# Minibinder design against an SCP2 domain-containing protein from Motiliproteus

Target, the Motiliproteus SCP2 domain-containing protein: MSQIRALFENLESRFKPSASTDLTAVFQYQLKEGEHFHFDINNGQCTLGEGIHESPSVTMKMKFDTLKKLSNGELDGMKALMFGKLKVSGDMMLASRLPHLFPLKR

Starting binder: SKEERKEIIKIIAEKKKEVLEHLSDEEDREELESLYEEFVNAPKEDIMKAFFKLALFGNKLYKKYGSFESMEEFVDALQAYVDLVLFQ

Folding the sequences together gives this model.
Amino acid sequence: MSQIRALFENLESRFKPSASTDLTAVFQYQLKEGEHFHFDINNGQCTLGEGIHESPSVTMKMKFDTLKKLSNGELDGMKALMFGKLKVSGDMMLASRLPHLFPLKR
Amino acid sequence: SKEERKEIIKIIAEKKKEVLEHLSDEEDREELESLYEEFVNAPKEDIMKAFFKLALFGNKLYKKYGSFESMEEFVDALQAYVDLVLFQ
């Protein structure tokens, strides 16, 4: 298991329950390196899962290096989308909530 | 504030003109103008949708024309406007 899982565990630890009031959604991550993870968010709770969820609300596809940069604020999500580093399918408006659900501050 | 929004819209228009200089196809220029107009006229509830449309079109332009600085500057200005609309 890997530095990839460790990054997702770090993201999970940043979860801000107050940003998820009345939210039920599955945020699917598919990494080009072949590892996949998802956050199952249900009304203030966030559960990290491995693999591809059966019914994700939104799917984000990217390289692990792109995920690292997004997670530490080195890369903006809209620029990642524009320059082809991030592909989003499903409910794209849910993806816009990710900075509020997993804020960068410590 | 209204003054900050007007200032950012002016910057967006300037960066749009710079992006247009890289677009040789008239259809691409027309689509950029159309998406720009939708964005600047978008109500608060629609502005993120309008921004996504511009970002996806920007990816199409990137694939066709390559990377150029004015495109990144254009997106930065768009993001600043969105932040003002949603959080002021």

All structures and binding outcomes here were computed, and none was measured.

## Variant 1: M48E

M48E replaced a methionine in the binder's third helix that lay against target Met93. Predicted binding was weaker. Glu48 hydrogen-bonded to target His100 but left Met93, suggesting that the polar bond did not make up for the lost hydrophobic contact.

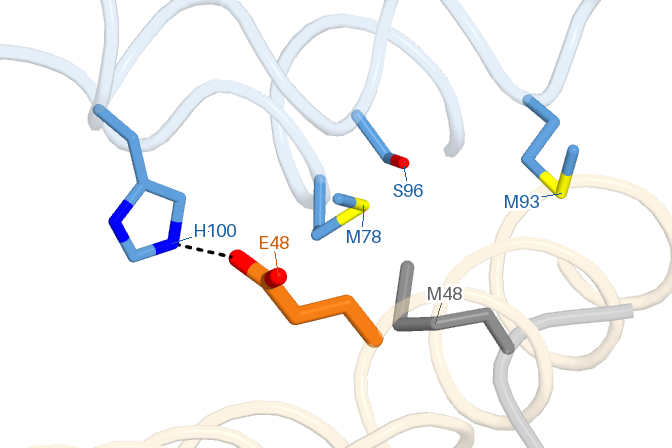
M48E near target Met93 and His100, with the old side chain gray, the new one orange and target residues blue. Only one of the repeated predictions is pictured each time, with dashes for its possible hydrogen bonds; some don't hold up in repeat predictions, and the text doesn't count them.

## Variant 2: M48S, F52Y, L56V

All three replacements fell on helix 3. Binder Met48 had touched target Met93; Phe52, target Met78, Leu81, Met92, Met93 and Ser96; and Leu56, target Leu81 and Met92. The predicted effect was strongly negative, with no reliable placement of the binder. Shortening two side chains and adding a hydroxyl probably suited this greasy patch poorly.

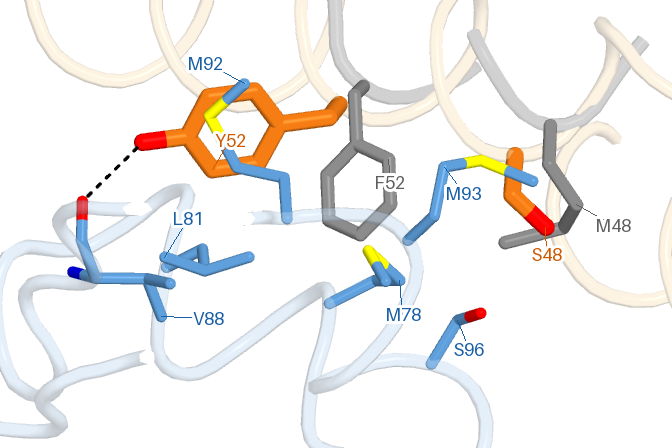
F52Y and M48S near target Met78, Leu81, Met92 and Met93.

## Variant 3: N59P, Y62K, M71Y

Binder Asn59 had hydrogen-bonded to the backbone of target Met82, binder Met71 had touched that residue, and binder Tyr62 had rested on target Phe83. Predicted binding became much weaker, and the complex was uncertain. Proline may have disrupted helix 3, though its effect was not isolated.

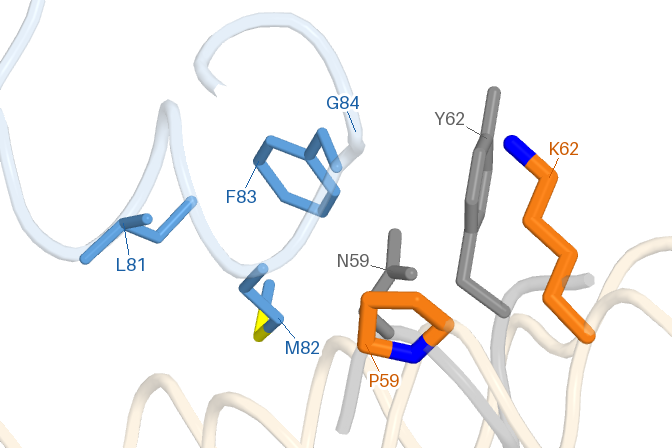
N59P and Y62K near target Met82 and Phe83.

## Variant 4: F51V, L56F

Binder Phe51 had contacted target Met78, while Leu56 met target Leu81 and Met92. The pair had a negative predicted effect. Val51 kept Met78 and Phe56 kept only Met92, while binder Phe52 lost target Met78, Met93 and Ser96. Redistributing bulk around Phe52 may have unseated it.

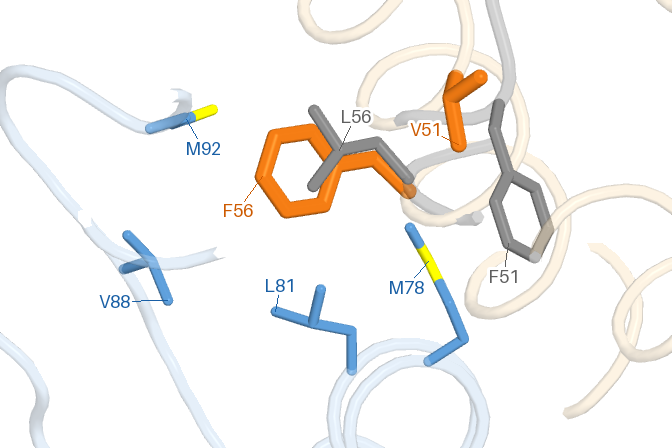
L56F and F51V near target Met78, Leu81 and Met92.

## Variant 5: A55R, E72M, Q79G

Binder Ala55 had only grazed target Met78, Leu81 and Met82. On helix 4, Glu72 had formed a salt bridge with target Lys79, and Gln79 had brushed target Asp76 and Met78. Predicted binding was far weaker, and no dependable complex emerged. A charge in a nonpolar pocket, the removed salt bridge and a helix-loosening glycine were all possible causes.

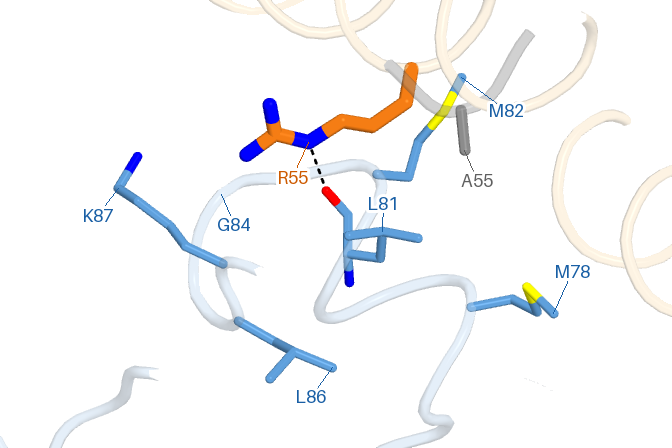
A55R near target Met78, Leu81 and Met82.

## Variant 6: A55S, N59E

These replacements changed binder Ala55, loosely beside target Met78, Leu81 and Met82, and binder Asn59, bonded to the Met82 backbone. The predicted effect was sharply negative. Ser55 touched target Leu81, and Glu59 made a backbone hydrogen bond with target Met82 and a salt bridge with target Lys87. Binder Phe52, however, again lost target Met78, Met93 and Ser96, which may have outweighed those gains.

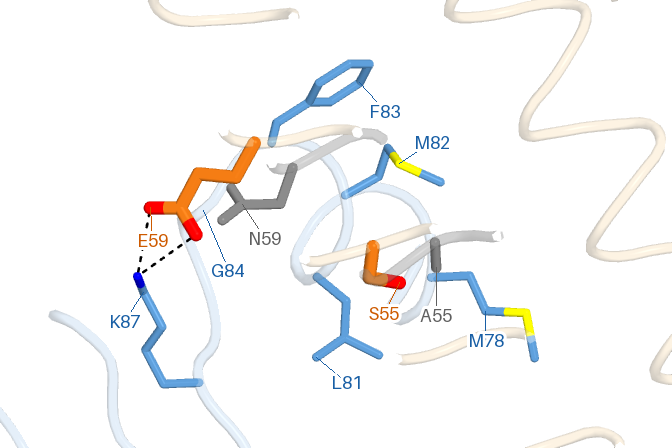
N59E and A55S near target Leu81, Met82 and Lys87.

## Variant 7: F51M, F87Y

Binder Phe51 had lain against target Met78, and Phe87, late in helix 4, against target His100. Predicted binding was stronger, and this variant became the parent sequence. Met51 retained Met78 and Tyr87 hydrogen-bonded to His100, although binder Leu56 lost target Leu81. The new hydroxyl plausibly helped, but neither replacement was tried alone.

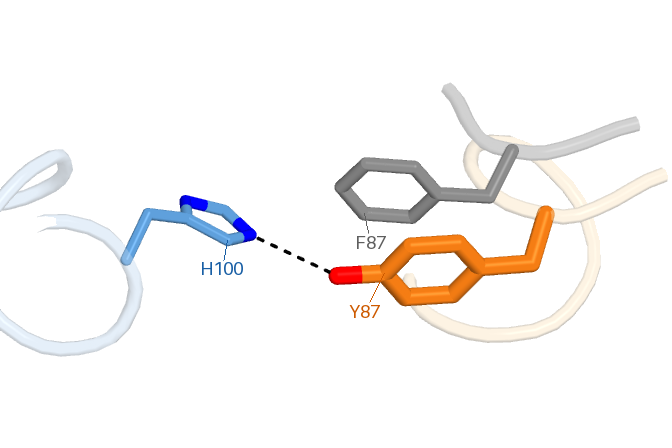
F87Y beside target His100.

## Variant 8: A55I

In the new parent sequence, binder Ala55 rested against target Met78. Isoleucine had a positive predicted effect and was carried forward. It reached target Met78, Leu81 and Met82, while binder Met71 lost Met82. The larger nonpolar side chain probably filled space that alanine had left empty.

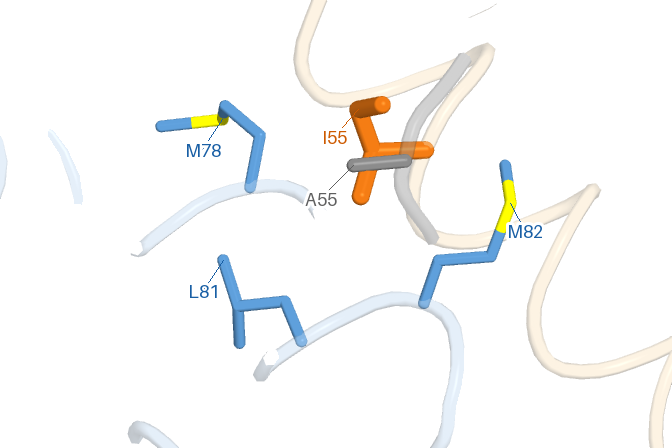
A55I beside target Met78, Leu81 and Met82.

## Variant 9: E37K, F52I, N59L

Binder Glu37, on helix 2, had no stable target contact. Phe52 spanned target Met78, Leu81, Met92, Met93 and Ser96, and Asn59 now bonded to the backbones of target Leu81 and Met82. Predicted binding was essentially unchanged, so the parent sequence stayed. Ile52 kept Met92 and Met93, and Leu59 touched Met82 without hydrogen bonds. Nonpolar substitutes were apparently tolerable in this combination.

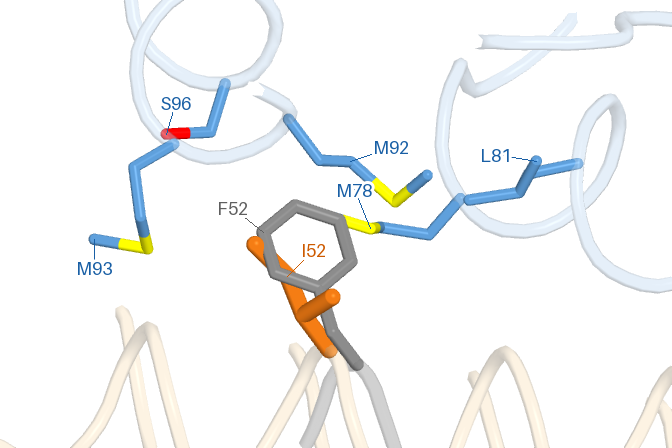
F52I near target Met78, Leu81, Met92 and Met93.

## Variant 10: F52Y, L56V, N59V

Binder Phe52 had covered the patch around target Met92 and Met93, Leu56 had touched Met92, and Asn59 had held the target's Leu81 and Met82 backbone. The predicted effect was heavily negative, leaving the binding arrangement unresolved. Variant 2 shared F52Y and L56V, which cast suspicion on that pair without distinguishing between them.

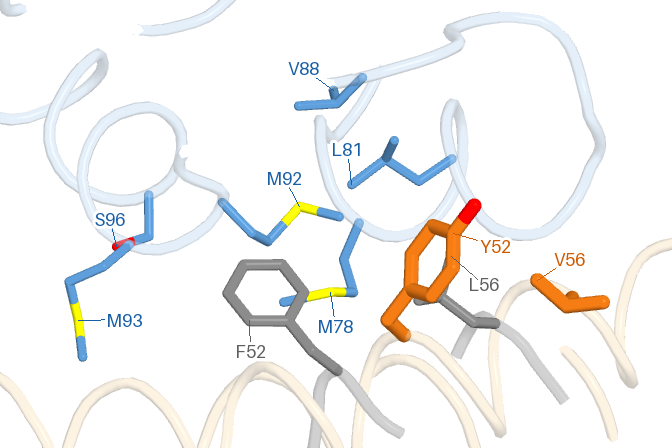
F52Y and L56V near target Leu81, Met92 and Met93.

## Variant 11: M51F, Q79K

Binder Met51 had touched target Met78, and Gln79 had skimmed target Asp76 and Met78. The predicted effect was neutral, and neither replacement was kept. Phe51 still met Met78, and the new lysine formed a salt bridge with target Asp76. Either ring or thioether seemed acceptable at position 51, hinting that Tyr87 had mattered more in variant 7.

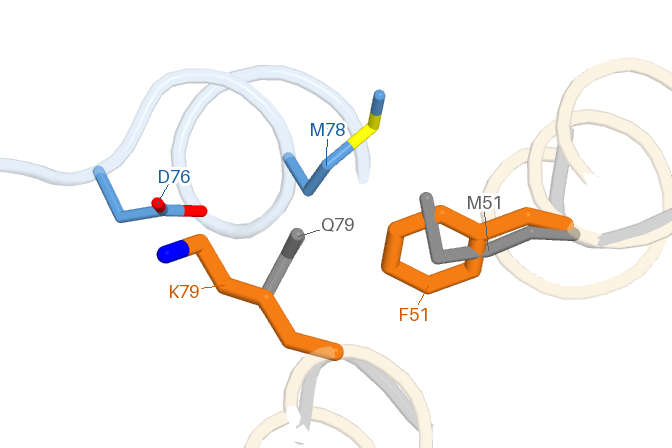
Q79K and M51F near target Asp76 and Met78.

## Variant 12: F52D, M71F, V75K

Binder Phe52 had occupied the patch around target Met92, Met71 had touched target Phe83, and Val75 had met target Lys79 and Met82. Predicted binding was much weaker, without a trustworthy pose. Placing charges at two hydrophobic contacts was the likely cost, with the new lysine also facing the target's own Lys79.

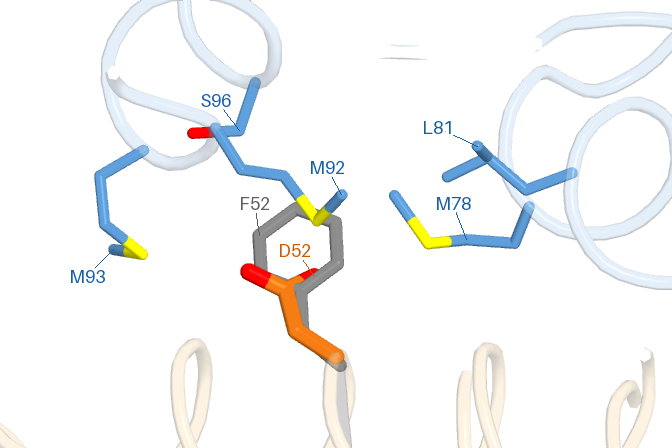
F52D, laid onto the earlier design's pose, near target Met78, Leu81, Met92 and Met93.

## Variant 13: L78I, D83N

Neither binder Leu78 nor Asp83, both on helix 4, had touched the target consistently. Predicted binding stayed about level, and the parent sequence was retained. The new residues also stayed clear, probably explaining the indifference, although binder Gln79 gained a hydrogen bond to target Asp76 and contact with target Met78.

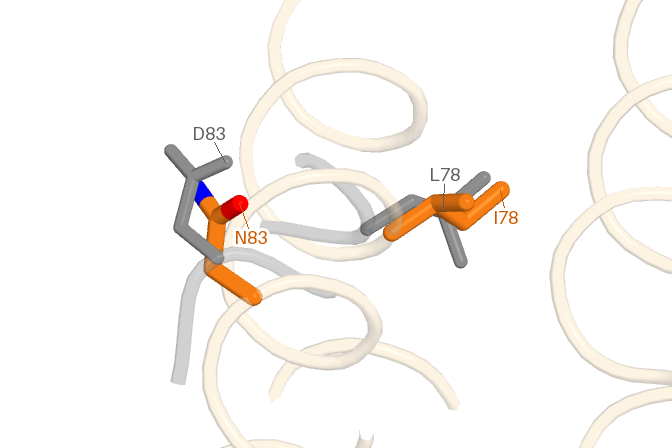
L78I and D83N, with no target residue close enough to draw.

## Variant 14: F52I, I55A, N59R

Binder Phe52 had reached from target Met78 to Met93, Ile55 had met target Met78, Leu81 and Met82, and Asn59 had bonded to the latter two. Together the replacements made predicted binding weaker. Ile52 held only Met92 and Met93, Ala55 only Met78, and Arg59 touched target Met82 and Gly84 without hydrogen bonds. Since variant 9 had tolerated Ile52, losing Ile55 was a likely cause, though arginine may have contributed.

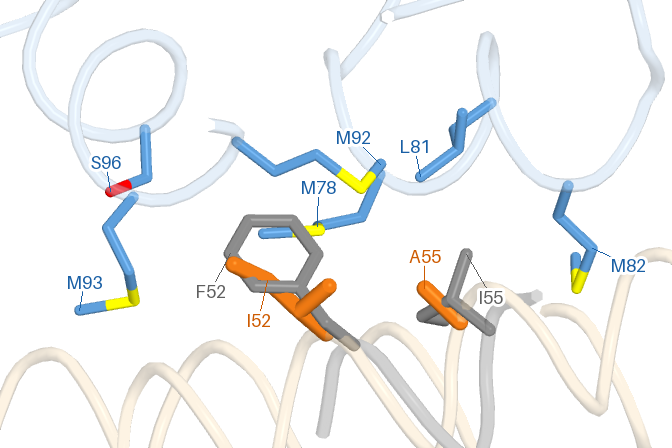
F52I and I55A near target Met78, Leu81, Met82 and Met92.

## Variant 15: E4K, Q79E, D83N

Binder Glu4, on helix 1, and Asp83 had no lasting target contacts, while Gln79 lay just within reach of target Asp76 and Met78. The predicted effect was positive, and all three entered the parent sequence. Glu79 settled against Met78, and binder Met48 gained target Ser96. Yet Glu79 also sat near the like charge of target Asp76, and Lys4 and Asn83 stayed clear, so contacts did not fully explain the gain.

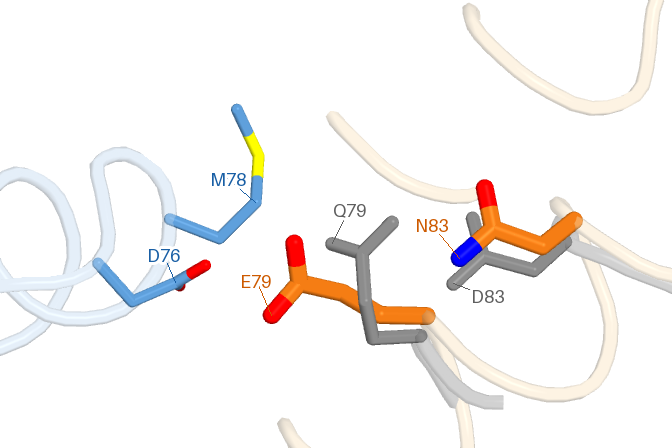
Q79E and D83N near target Asp76 and Met78.

## Variant 16: I47K, M48E, E79A

Binder Ile47 had no regular target partner, Met48 had touched target Met93 and Ser96, and Glu79 had leaned on target Met78. Predicted binding came out far weaker. Glu48 kept Met93 and hydrogen-bonded to Ser96, but Ala79 scarcely reached Met78, and binder Tyr87 lost its bond to target His100. M48E, unfavorable alone in variant 1, probably shared the blame.

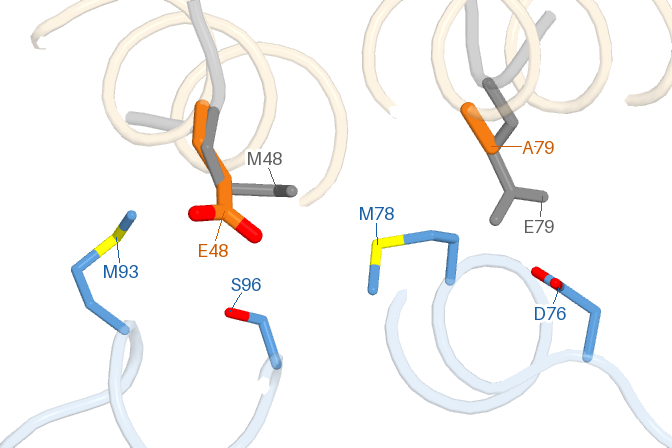
M48E and E79A near target Met78, Met93 and Ser96.

## Variant 17: L54A, E79A, Q88N

Binder Leu54 had brushed target Met82, Glu79 had contacted target Met78, and the terminal Gln88 had no steady partner. The predicted effect was strongly negative. None of the new residues held the target, and binder Met48, Met71 and Val75 lost target Ser96, Phe83 and Met78, respectively. The two alanines may have removed support for the interface helices.

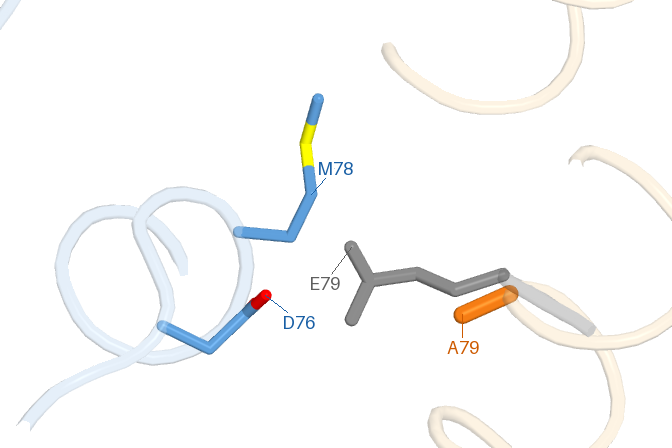
E79A near target Asp76 and Met78.

## The final design

Variant 15 was the best overall, carrying E4K, F51M, A55I, Q79E, D83N and F87Y. Its predicted binding was much stronger than the starting binder's, with a confidently modelled interface.

Final binder: SKEKRKEIIKIIAEKKKEVLEHLSDEEDREELESLYEEFVNAPKEDIMKAMFKLILFGNKLYKKYGSFESMEEFVDALEAYVNLVLYQ

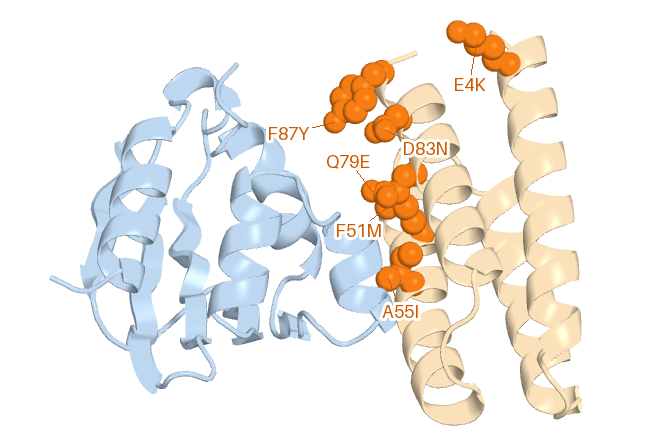
The final complex, with the target pale blue, the binder pale orange and side chains that differ from the start as orange spheres.

## What this target wants

The predictions favored a nonpolar face on binder helix 3, covering target Met78, Leu81, Met82, Met92 and Met93. It comprised Met48, methionine or phenylalanine at 51, Phe52, Ile55 and Leu56. Ile55 was the only gain isolated by a single replacement. Binder Asn59 bonded to the target backbone, though leucine there was tolerated alongside Ile52.

Around that core, the favored design placed binder Tyr62, Met71 and Glu72 against target Phe83, and binder Val75 against target Met78, Lys79 and Met82. Binder Asp76 paired with target Lys79, and binder Tyr87 hydrogen-bonded to target His100. Binder position 79 accepted long polar side chains of either charge or none.

The predictions disfavored glutamate at binder position 48. On evidence from combined replacements only, they also disfavored charges at 52, 55, 59 or 75, serine at 55, proline at 59, Tyr52 with Val56, Val51 with Phe56, and alanine or glycine at 79. New salt bridges did not by themselves ensure stronger predicted binding.